# Engineering an antibody Fv against TBC1D23

The surface covered by this antibody lay on TBC1 domain family member 23 (TBC1D23) from chicken. It comprised a loop bearing an asparagine, a lysine and an aspartate, together with neighbouring helices that offered aromatic, polar and charged side chains. Nothing here was measured: every structure and every effect on binding was predicted.

Target sequence: QLPADLRAKVWKIALNVVGKGDSLASWDGCLDLPEQSIIHKDCQELIDRLSVPEDEKSVLLLDIESVITFYCKSRNVKYSSCLGWIHLLRPLVHLRLPRSDLYNCFYAIMNKYIPRDCFLKGRPFHLFRLLLQYHEPELCSFLDTKKMTPDSYALNWLGSLFSYYCSTEVTQAIWDGYLQQA

Starting Fv: VH: EVQLVQSGAEVKKPGESLKISCKGSGYSFTSYWIGWVRQMPGKGLEWMGIIYPGDSDTRYSPSFQGQVTISADKSITTAYLQWSSLKASDTAMYYCARLDYGDYGWFDPWGQGTLVTVSS VL: DIVMTQTPLSSPVTLGQPASISCRSSQSLVHSDGNTYLSWLQQRPGQPPRLLIYKISNRFSGVPDRFSGSGAGTDFTLKISRVEAEDVGVYYCMQATHWPYTFGGGTKVEIK

This is the structural model for those sequences.
């Protein structure tokens, strides 16, 4: 339950990115990935849902698209809408961070909290289901009754650090507690 | 006192691999960039790349991309510069330096240097 | 890449006399945050580089006040008001506004 203007400072400290500076200074500035139109579309959809002045939307769109593009180039990974990165960015965008801080926080979250090879393999989801069954057996039984496999209900949660199904306010409250435990 | 201490001089043959080190002490290793600089004999300085040990975020100068690997082990506060196959043209002095990019934009301290000699 | 051009390449100087080293960049070094990340380094014979000046004109801790930096945009100058024997070495300008960071070619200061 951090005040909104303090939250940005606290999250940068918790993610250990204060000393990182403008990491986008090393980026060539080109939005030229083969999948760039997909990146642009997803970023536009996020921006369209925001309650910000119209003149701020174009700058923010460029910032978010640049963050995703540079991350893909830096990590040599291909962007896909199903990775949930827009949902990871949404709570950060609401902090009104400069582009460099946005990138640094995104990179740190991806590195520290997002499993790299959990998507199609199912192994982390099987462990998640076992833990869920131990702690919340009635919920686990209900999900089984609905024929929801661990990878169907956990992928969006783990890949988006709980952002996918929550409002921005709820997600930020969860992250306020979760990031400080590092 | 903040220090960067590099590994000792190396004499190698072309085609051999090499990994040289830069150990930081006296500061929070994970909260500053570390970079590598090459100085060929009788020549000036050139940046090779930088790494942020806190999350392993790594940047290479274009001429060194794919030619070397920069890494860090934060558990022993050490950064590395690594070649899979050395060339005679890799003969040079190699320095590491800490970057305070946040408020000041300065490079201090510098390591003492590691001389790498590659000859048949 | 930003090209950093230093002049002169060599500066033989009589002890106690001033020395002036010029550095010109191929593009403006003004960062989007308003700062100019232009530094001057000294490399004495057989030693690693040493930071003298950062952000154009700020003297690093422990650097004598006979060293001063000035300039803006693309043109920068390092001055040594009275050269001492310990000032012998090669001086480099360096920019860290644009990646990749780049050095000037160096200016050798030596005593006549």

Binder residues carry the label VH or VL and are numbered sequentially along each chain; unlabelled residues belong to the target. Each step applied its changes to the best design so far, the incumbent, and they were carried forward only if the variant replaced it.

## Step 1

The first variant combined VH D55Q + VH R59E + VH Y101T. Originally, VH D55 formed a salt bridge with K20 and lay against Y107 and N111. VH R59 touched S23 and F70 and hydrogen-bonded to S26, while VH Y101 covered G21 and D22.

Predicted binding was far weaker, and no reliable binding pose emerged. Removing one charge, reversing another and shrinking an aromatic side chain probably withdrew too much support at once.

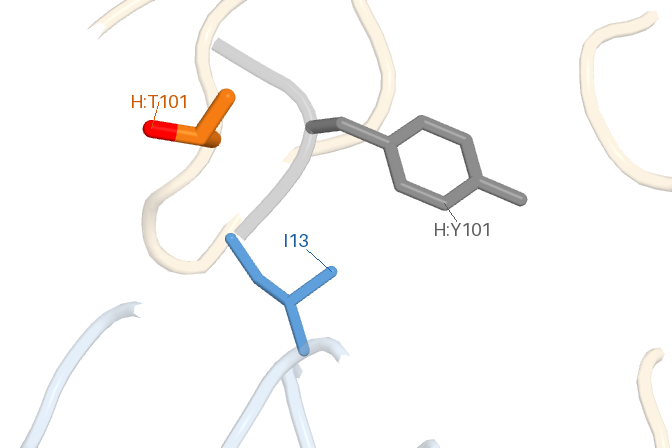
VH Y101T near target I13, previous binder superimposed, with the old side chain gray, the new one orange and target residues blue. Here and below, any dashes link polar atoms that lie close in one sampled model; some don't hold up in repeat predictions, and the text doesn't count them.

## Step 2

In VH Y101W + VL W99F + VL Y101L, three aromatic residues changed. VH Y101 had contacted G21 and D22, VL W99 had rested on S26, and VL Y101 had no persistent target contact.

The combination was predicted to be neutral, so the starting design remained. VH W101 now met A25, VL F99 touched A25 and S26, and VH D55 gained a backbone hydrogen bond with N111. These gains may have balanced the lost loop contacts.

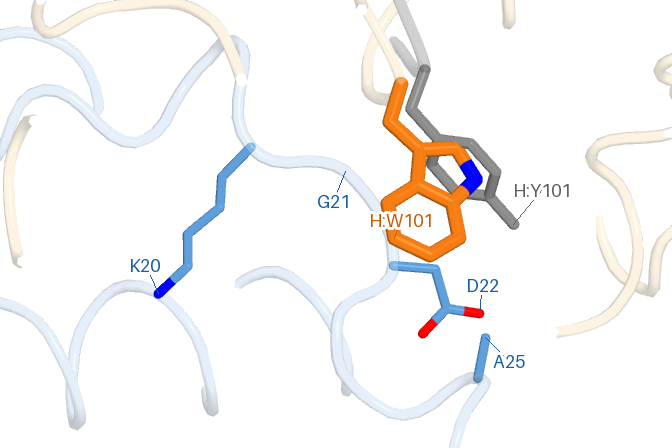
VH Y101W with target K20, G21, D22 and A25.

## Step 3

Next came VH W33D + VL H31R. VH W33 had lain against K20 and hydrogen-bonded to its backbone; VL H31 had touched and hydrogen-bonded to D22.

This was a far poorer predicted binder, which could not be placed with confidence. Although the new charges looked complementary to K20 and D22, they probably could not replace the shape and hydrogen-bond geometry of the two rings.

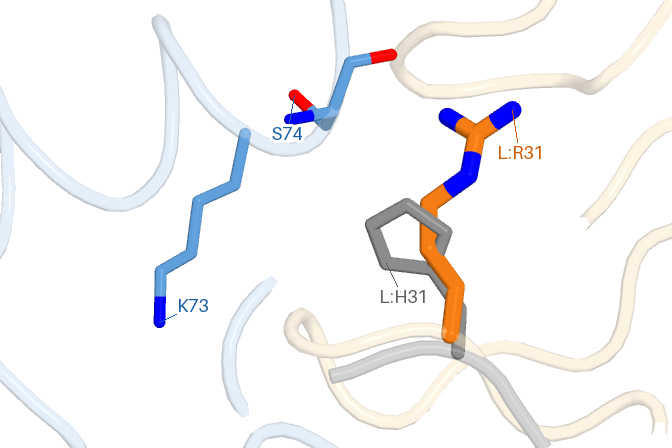
VL H31R with target K73 and S74, previous binder superimposed.

## Step 4

Of the residues altered by VH I50M + VL W99F + VL Y101L, only VL W99 had consistently touched the target, at S26.

Predicted binding was stronger, and the variant became the incumbent. VL F99 lay against both A25 and S26, whereas VH M50 and VL L101 made no lasting target contact. The smaller ring may have suited these small helix residues, but step 2 contained the same VL changes. The difference therefore lay in adding VH M50, keeping VH Y101, or both.

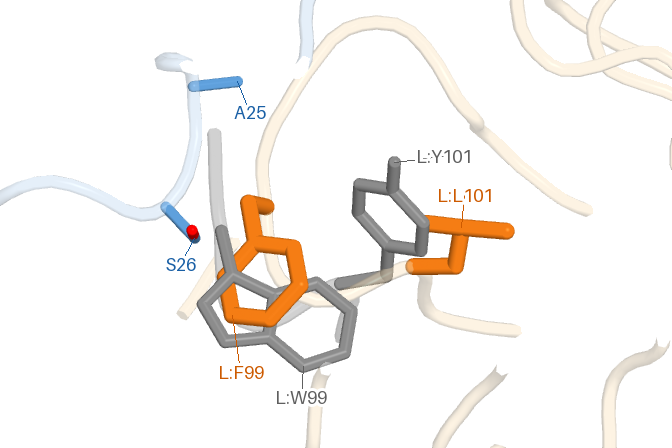
VL W99F + VL Y101L with target A25 and S26.

## Step 5

VH M50I + VL D33E + VL H98R restored the isoleucine and altered two VL loop positions. None of the outgoing residues had a regular partner on the target.

The set was predicted to impair binding and was dropped. VL R98 only grazed A25, and VL F99 lost its contact there, although VH D55 gained a backbone hydrogen bond with N111. Crowding by the arginine or loss of the methionine could have been responsible.

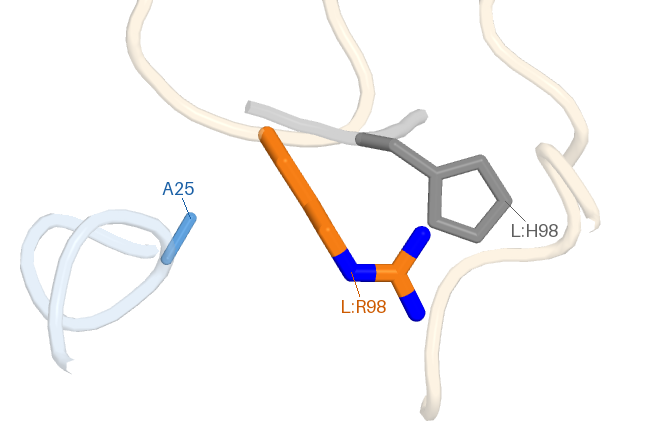
VL H98R with target A25.

## Step 6

The pair VH Y52E + VH G102Q followed. VH Y52 had hydrogen-bonded to the N16 backbone and covered G19 and K20; VH G102 had lightly brushed G19, K20 and G21.

The changes were predicted to be strongly deleterious, leaving no dependable pose. Glutamate lacked the flat ring that had covered the loop, and glutamine may have needed more room than the glycine site offered.

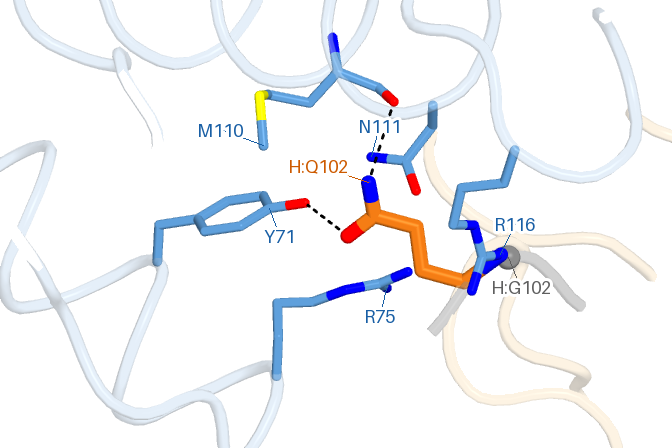
VH G102Q with target Y71, R75, M110, N111 and R116, previous binder superimposed.

## Step 7

This step introduced VH M50F + VH G54D + VL S32R. VH G54 had just reached N16 and N111, and the other two residues had no sustained target contacts.

A better predicted binder resulted and took over as incumbent. VH D54 sat against N16, hydrogen-bonded to it and formed a salt bridge with K112. VH F50 found no target partner, and VL R32 brought a positive charge close to R99. The aspartate offered the likeliest explanation for the gain, although it was not tested alone.

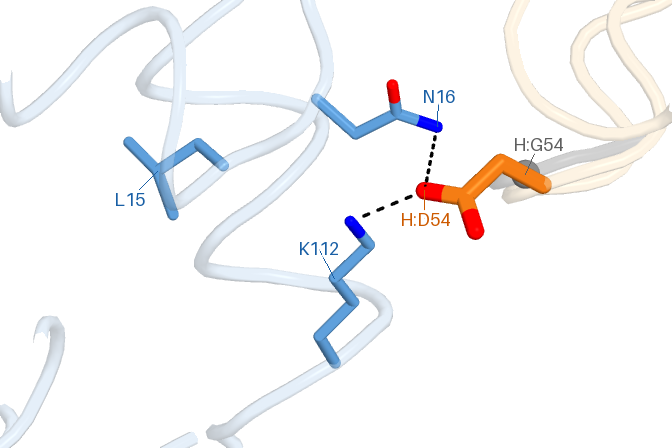
VH G54D with target L15, N16 and K112.

## Step 8

VH T30Y + VH W33Y + VH Y52D changed three residues facing the target loop. VH T30 had made a backbone hydrogen bond with N16, while VH W33 and VH Y52 had both touched K20 and bonded to the loop backbone.

Predicted binding became much weaker, with no trustworthy pose. As in steps 3 and 6, disturbing the aromatic pair beside K20 was a plausible cause.

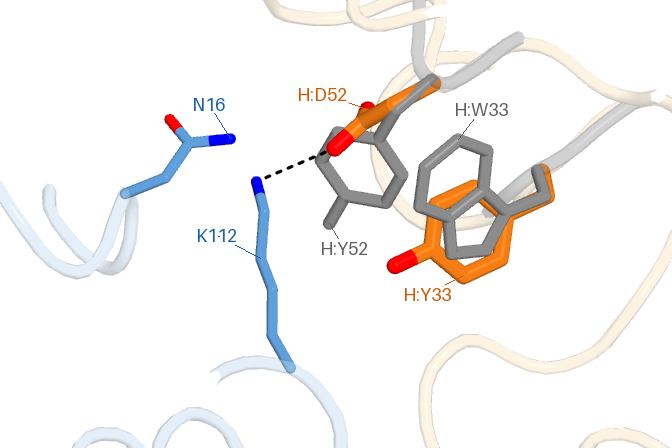
VH Y52D + VH W33Y with target N16 and K112, previous binder superimposed.

## Step 9

In VH F50I + VH S56E + VL D33E, all three outgoing residues lacked stable target contacts.

The variant was a slightly poorer predicted binder and was set aside. VL E33 hydrogen-bonded to S100, and VH E56 skimmed Y107. These contacts did not explain the decline, although isoleucine at VH 50 had also accompanied the loss in step 5.

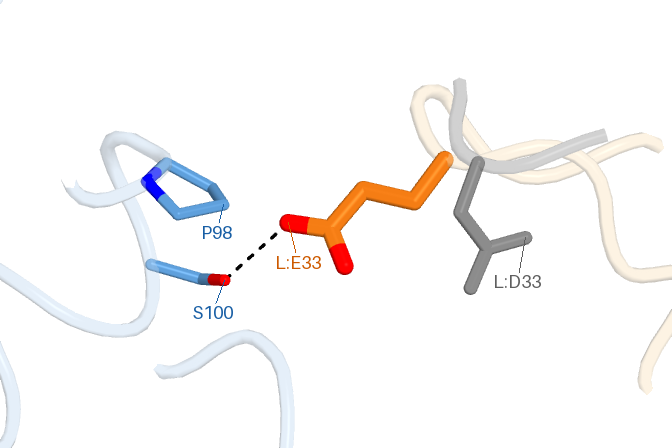
VL D33E with target P98 and S100.

## Step 10

The next combination was VH W33Q + VH D54E + VH G102W. In the incumbent, VH W33 held K20, VH D54 engaged N16 and K112, and VH G102 shared a backbone-to-backbone hydrogen bond with G19.

These changes were predicted to impair binding severely, and the pose became uncertain. A bulky tryptophan probably prevented the close backbone approach that glycine allowed, though losing the VH W33 ring or lengthening the acid could also have mattered.

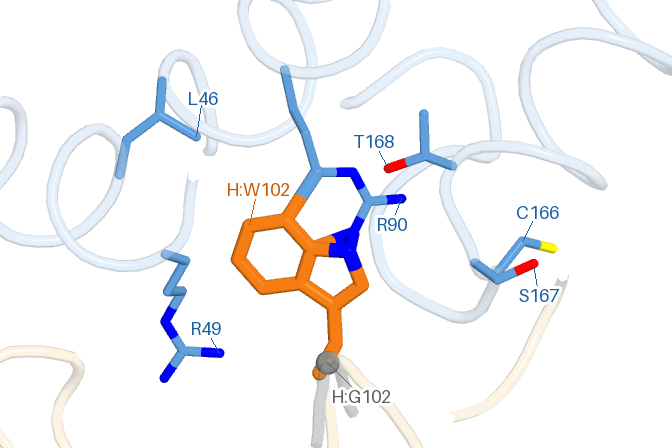
VH G102W with target L46, R49, R90, C166, S167 and T168, previous binder superimposed.

## Step 11

VH S56E + VH D103E + VL D33E placed glutamate at three positions that had no consistent contact with the target.

Predicted binding was slightly stronger, and all three changes entered the incumbent. None of the glutamates made a lasting contact, so the cause was unclear. The added negative charge may have weakly attracted basic target residues. Step 9 shared two of these changes, which pointed to keeping VH F50 or adding VH E103 as the difference.

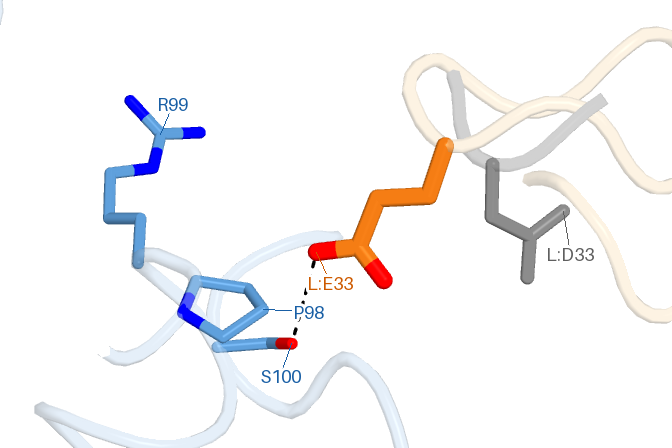
VL D33E with target P98, R99 and S100.

## Step 12

VH S31L + VH D54H + VH D55Y replaced three small polar residues. VH S31 and VH D54 had hydrogen-bonded to N16, and VH D54 had also paired with K112. VH D55 had formed a salt bridge with K20 and touched Y107 and N111.

The result was a much poorer predicted binder with no well-defined pose. Losing two acids that faced lysines, while adding bulk, probably spoiled both charge pairing and fit.

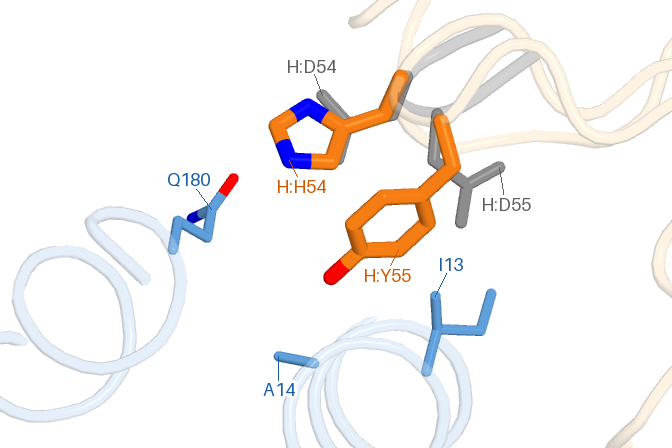
VH D55Y + VH D54H with target I13, A14 and Q180, previous binder superimposed.

## Step 13

The changes here were VH F50M + VH L99F + VL R32W. Neither VH residue had regularly touched the target, and VL R32 had sat near the similarly charged R99.

Predicted binding was essentially unchanged, and the incumbent stayed. VL W32 hydrogen-bonded to D22 and rested on P98. VH D55 added contacts with K20 and N111, but VH R59 came near the positive charge of K20, perhaps trading one repulsion for another.

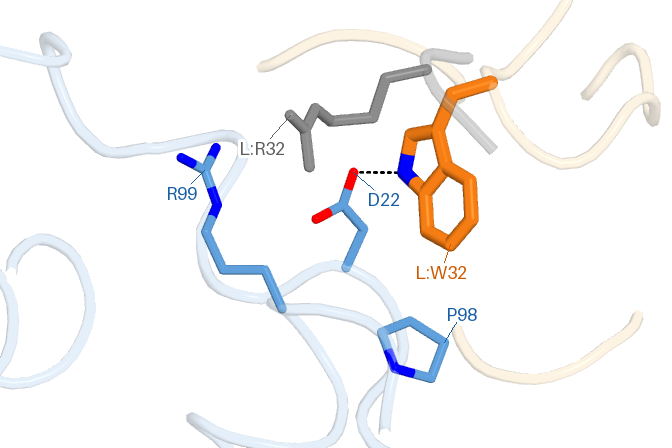
VL R32W with target D22, P98 and R99.

## Step 14

VH T30N + VH F50M + VL R32W repeated two of those changes and also replaced VH T30, which had a backbone hydrogen bond with N16.

The set was predicted to be neutral and was not kept. VH N30 preserved the backbone bond, VL W32 bonded to D22, VH D55 pressed against K20 and K112, and VH E56 formed a salt bridge with R116. Exposed polar contacts may have done little more than repay the cost of displacing water.

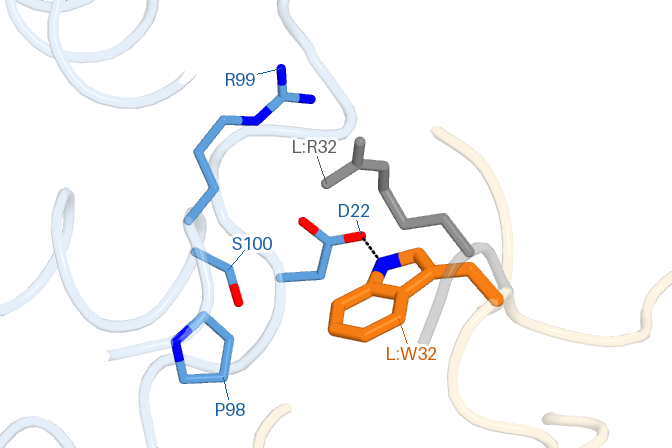
VL R32W with target D22, P98, R99 and S100.

## Step 15

The next variant carried VH T30D + VH G35A + VH F50M + VL R32W. VH T30 had bonded to N16 and VL R32 had neighboured R99; VH G35 and VH F50 had no persistent target contacts.

Together the changes were predicted to be slightly beneficial, giving a new incumbent. VH D30 kept the backbone bond, VL W32 hydrogen-bonded to D22, and VH D55 gained contact with K112. Comparison with steps 13 and 14 implicated VH D30, VH A35 or both, perhaps through charge or internal packing, respectively.

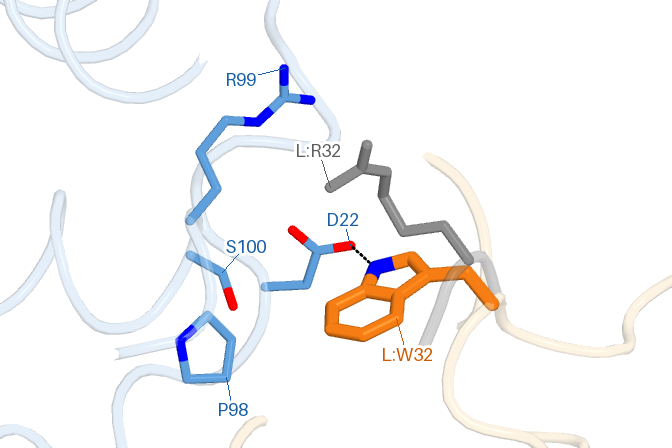
VL R32W alongside target D22, P98, R99 and S100.

## Step 16

A single change, VL L101Y, restored the original tyrosine where leucine had made no regular target contact.

Predicted binding was weaker, so leucine stayed. The tyrosine did not engage the target either. Elsewhere, VH D54 and VH D55 lost their packing against K112, and VH G102 lost its bond with G19, despite new contacts from VH D55 to N111 and VL W32 to D22. This step isolated the value of leucine, which probably acted indirectly by positioning the binding loops.

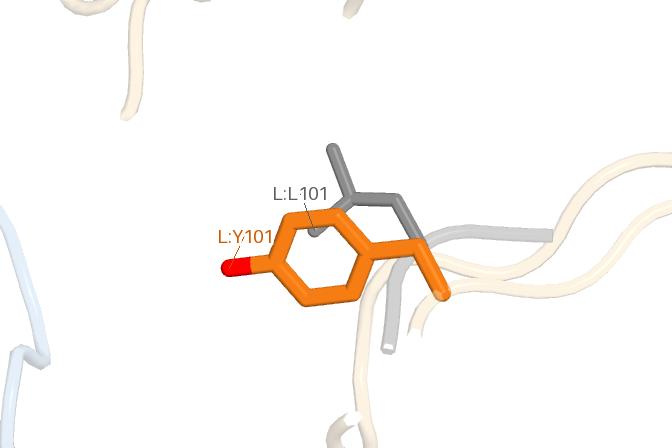
VL L101Y, with no target residue near enough to be drawn.

## Step 17

VH D30T + VH S31D + VH A35G combined two reversions with a new aspartate. VH D30 and VH S31 had both hydrogen-bonded to N16, while VH A35 had no target partner.

The combination was predicted to be deleterious and was discarded. Both N16 bonds survived, VH Y52 gained packing against N16, and VH W33 and VH M50 reached L24. However, VH D54 and VH D55 no longer lay against K112, and VH R59 lost its bond to the S23 backbone. The binder may have shifted to a less favorable seat.

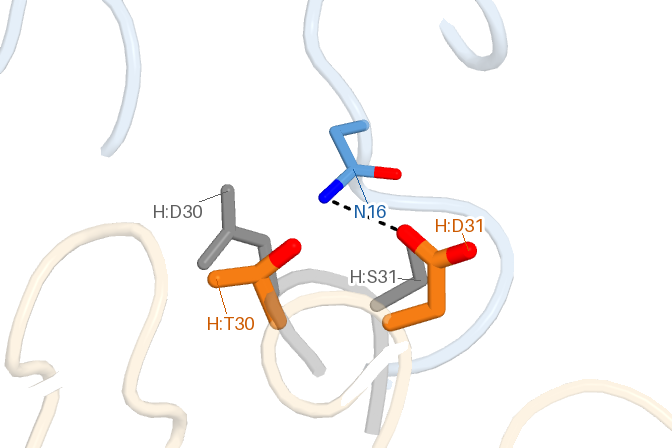
VH S31D + VH D30T with target N16.

## The best design and what the target favored

The incumbent from step 15 was the best overall, a far better predicted binder than the starting Fv, with a confidently modelled interface. It carried VH T30D + VH G35A + VH I50M + VH G54D + VH S56E + VH D103E + VL S32W + VL D33E + VL W99F + VL Y101L.

Final Fv: VH: EVQLVQSGAEVKKPGESLKISCKGSGYSFDSYWIAWVRQMPGKGLEWMGMIYPDDEDTRYSPSFQGQVTISADKSITTAYLQWSSLKASDTAMYYCARLDYGEYGWFDPWGQGTLVTVSS VL: DIVMTQTPLSSPVTLGQPASISCRSSQSLVHWEGNTYLSWLQQRPGQPPRLLIYKISNRFSGVPDRFSGSGAGTDFTLKISRVEAEDVGVYYCMQATHFPLTFGGGTKVEIK

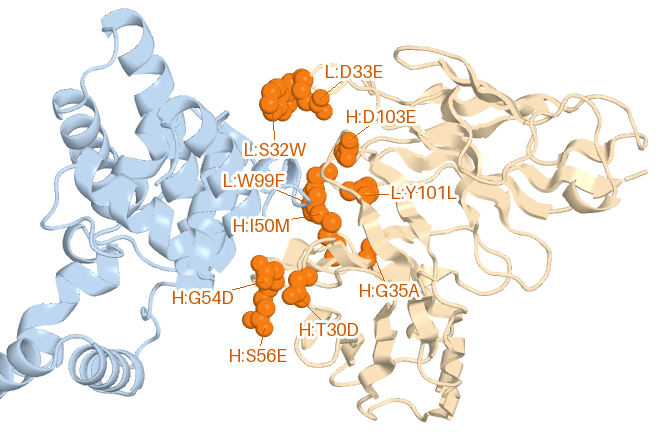
The whole final complex, with the target pale blue, the binder pale orange and side chains that differ from the start as orange spheres.

The predictions favored a binder that surrounded K20 with rings and acids. Aromatic VH W33, VH Y52 and VH Y101 lay against this lysine, while VH D55 and VH D57 paired with its charge. A short acid at VH 54 linked N16 to K112, and VH S31 and the backbone bond at VH 30 further held N16. Glycine at VH 102 allowed a close approach to G19.

Further along the site, the favored design offered hydrogen-bonding rings to D22 through VL H31 and VL W32. The long side chain of VH R59 reached S23, S26 and F70, and VL F99 covered A25 and S26. Behind the interface, leucine was preferred to tyrosine at VL 101. With less certainty, methionine or phenylalanine was preferred to isoleucine at VH 50.

The predictions argued against replacing VH W33 or VH Y52, removing the acid at VH 55, or enlarging VH G102. Every large predicted loss included at least one such change, although always alongside others. New contacts at the rim gave no dependable gain, so the favored approach was to preserve the aromatic and acidic core and refine the residues around it.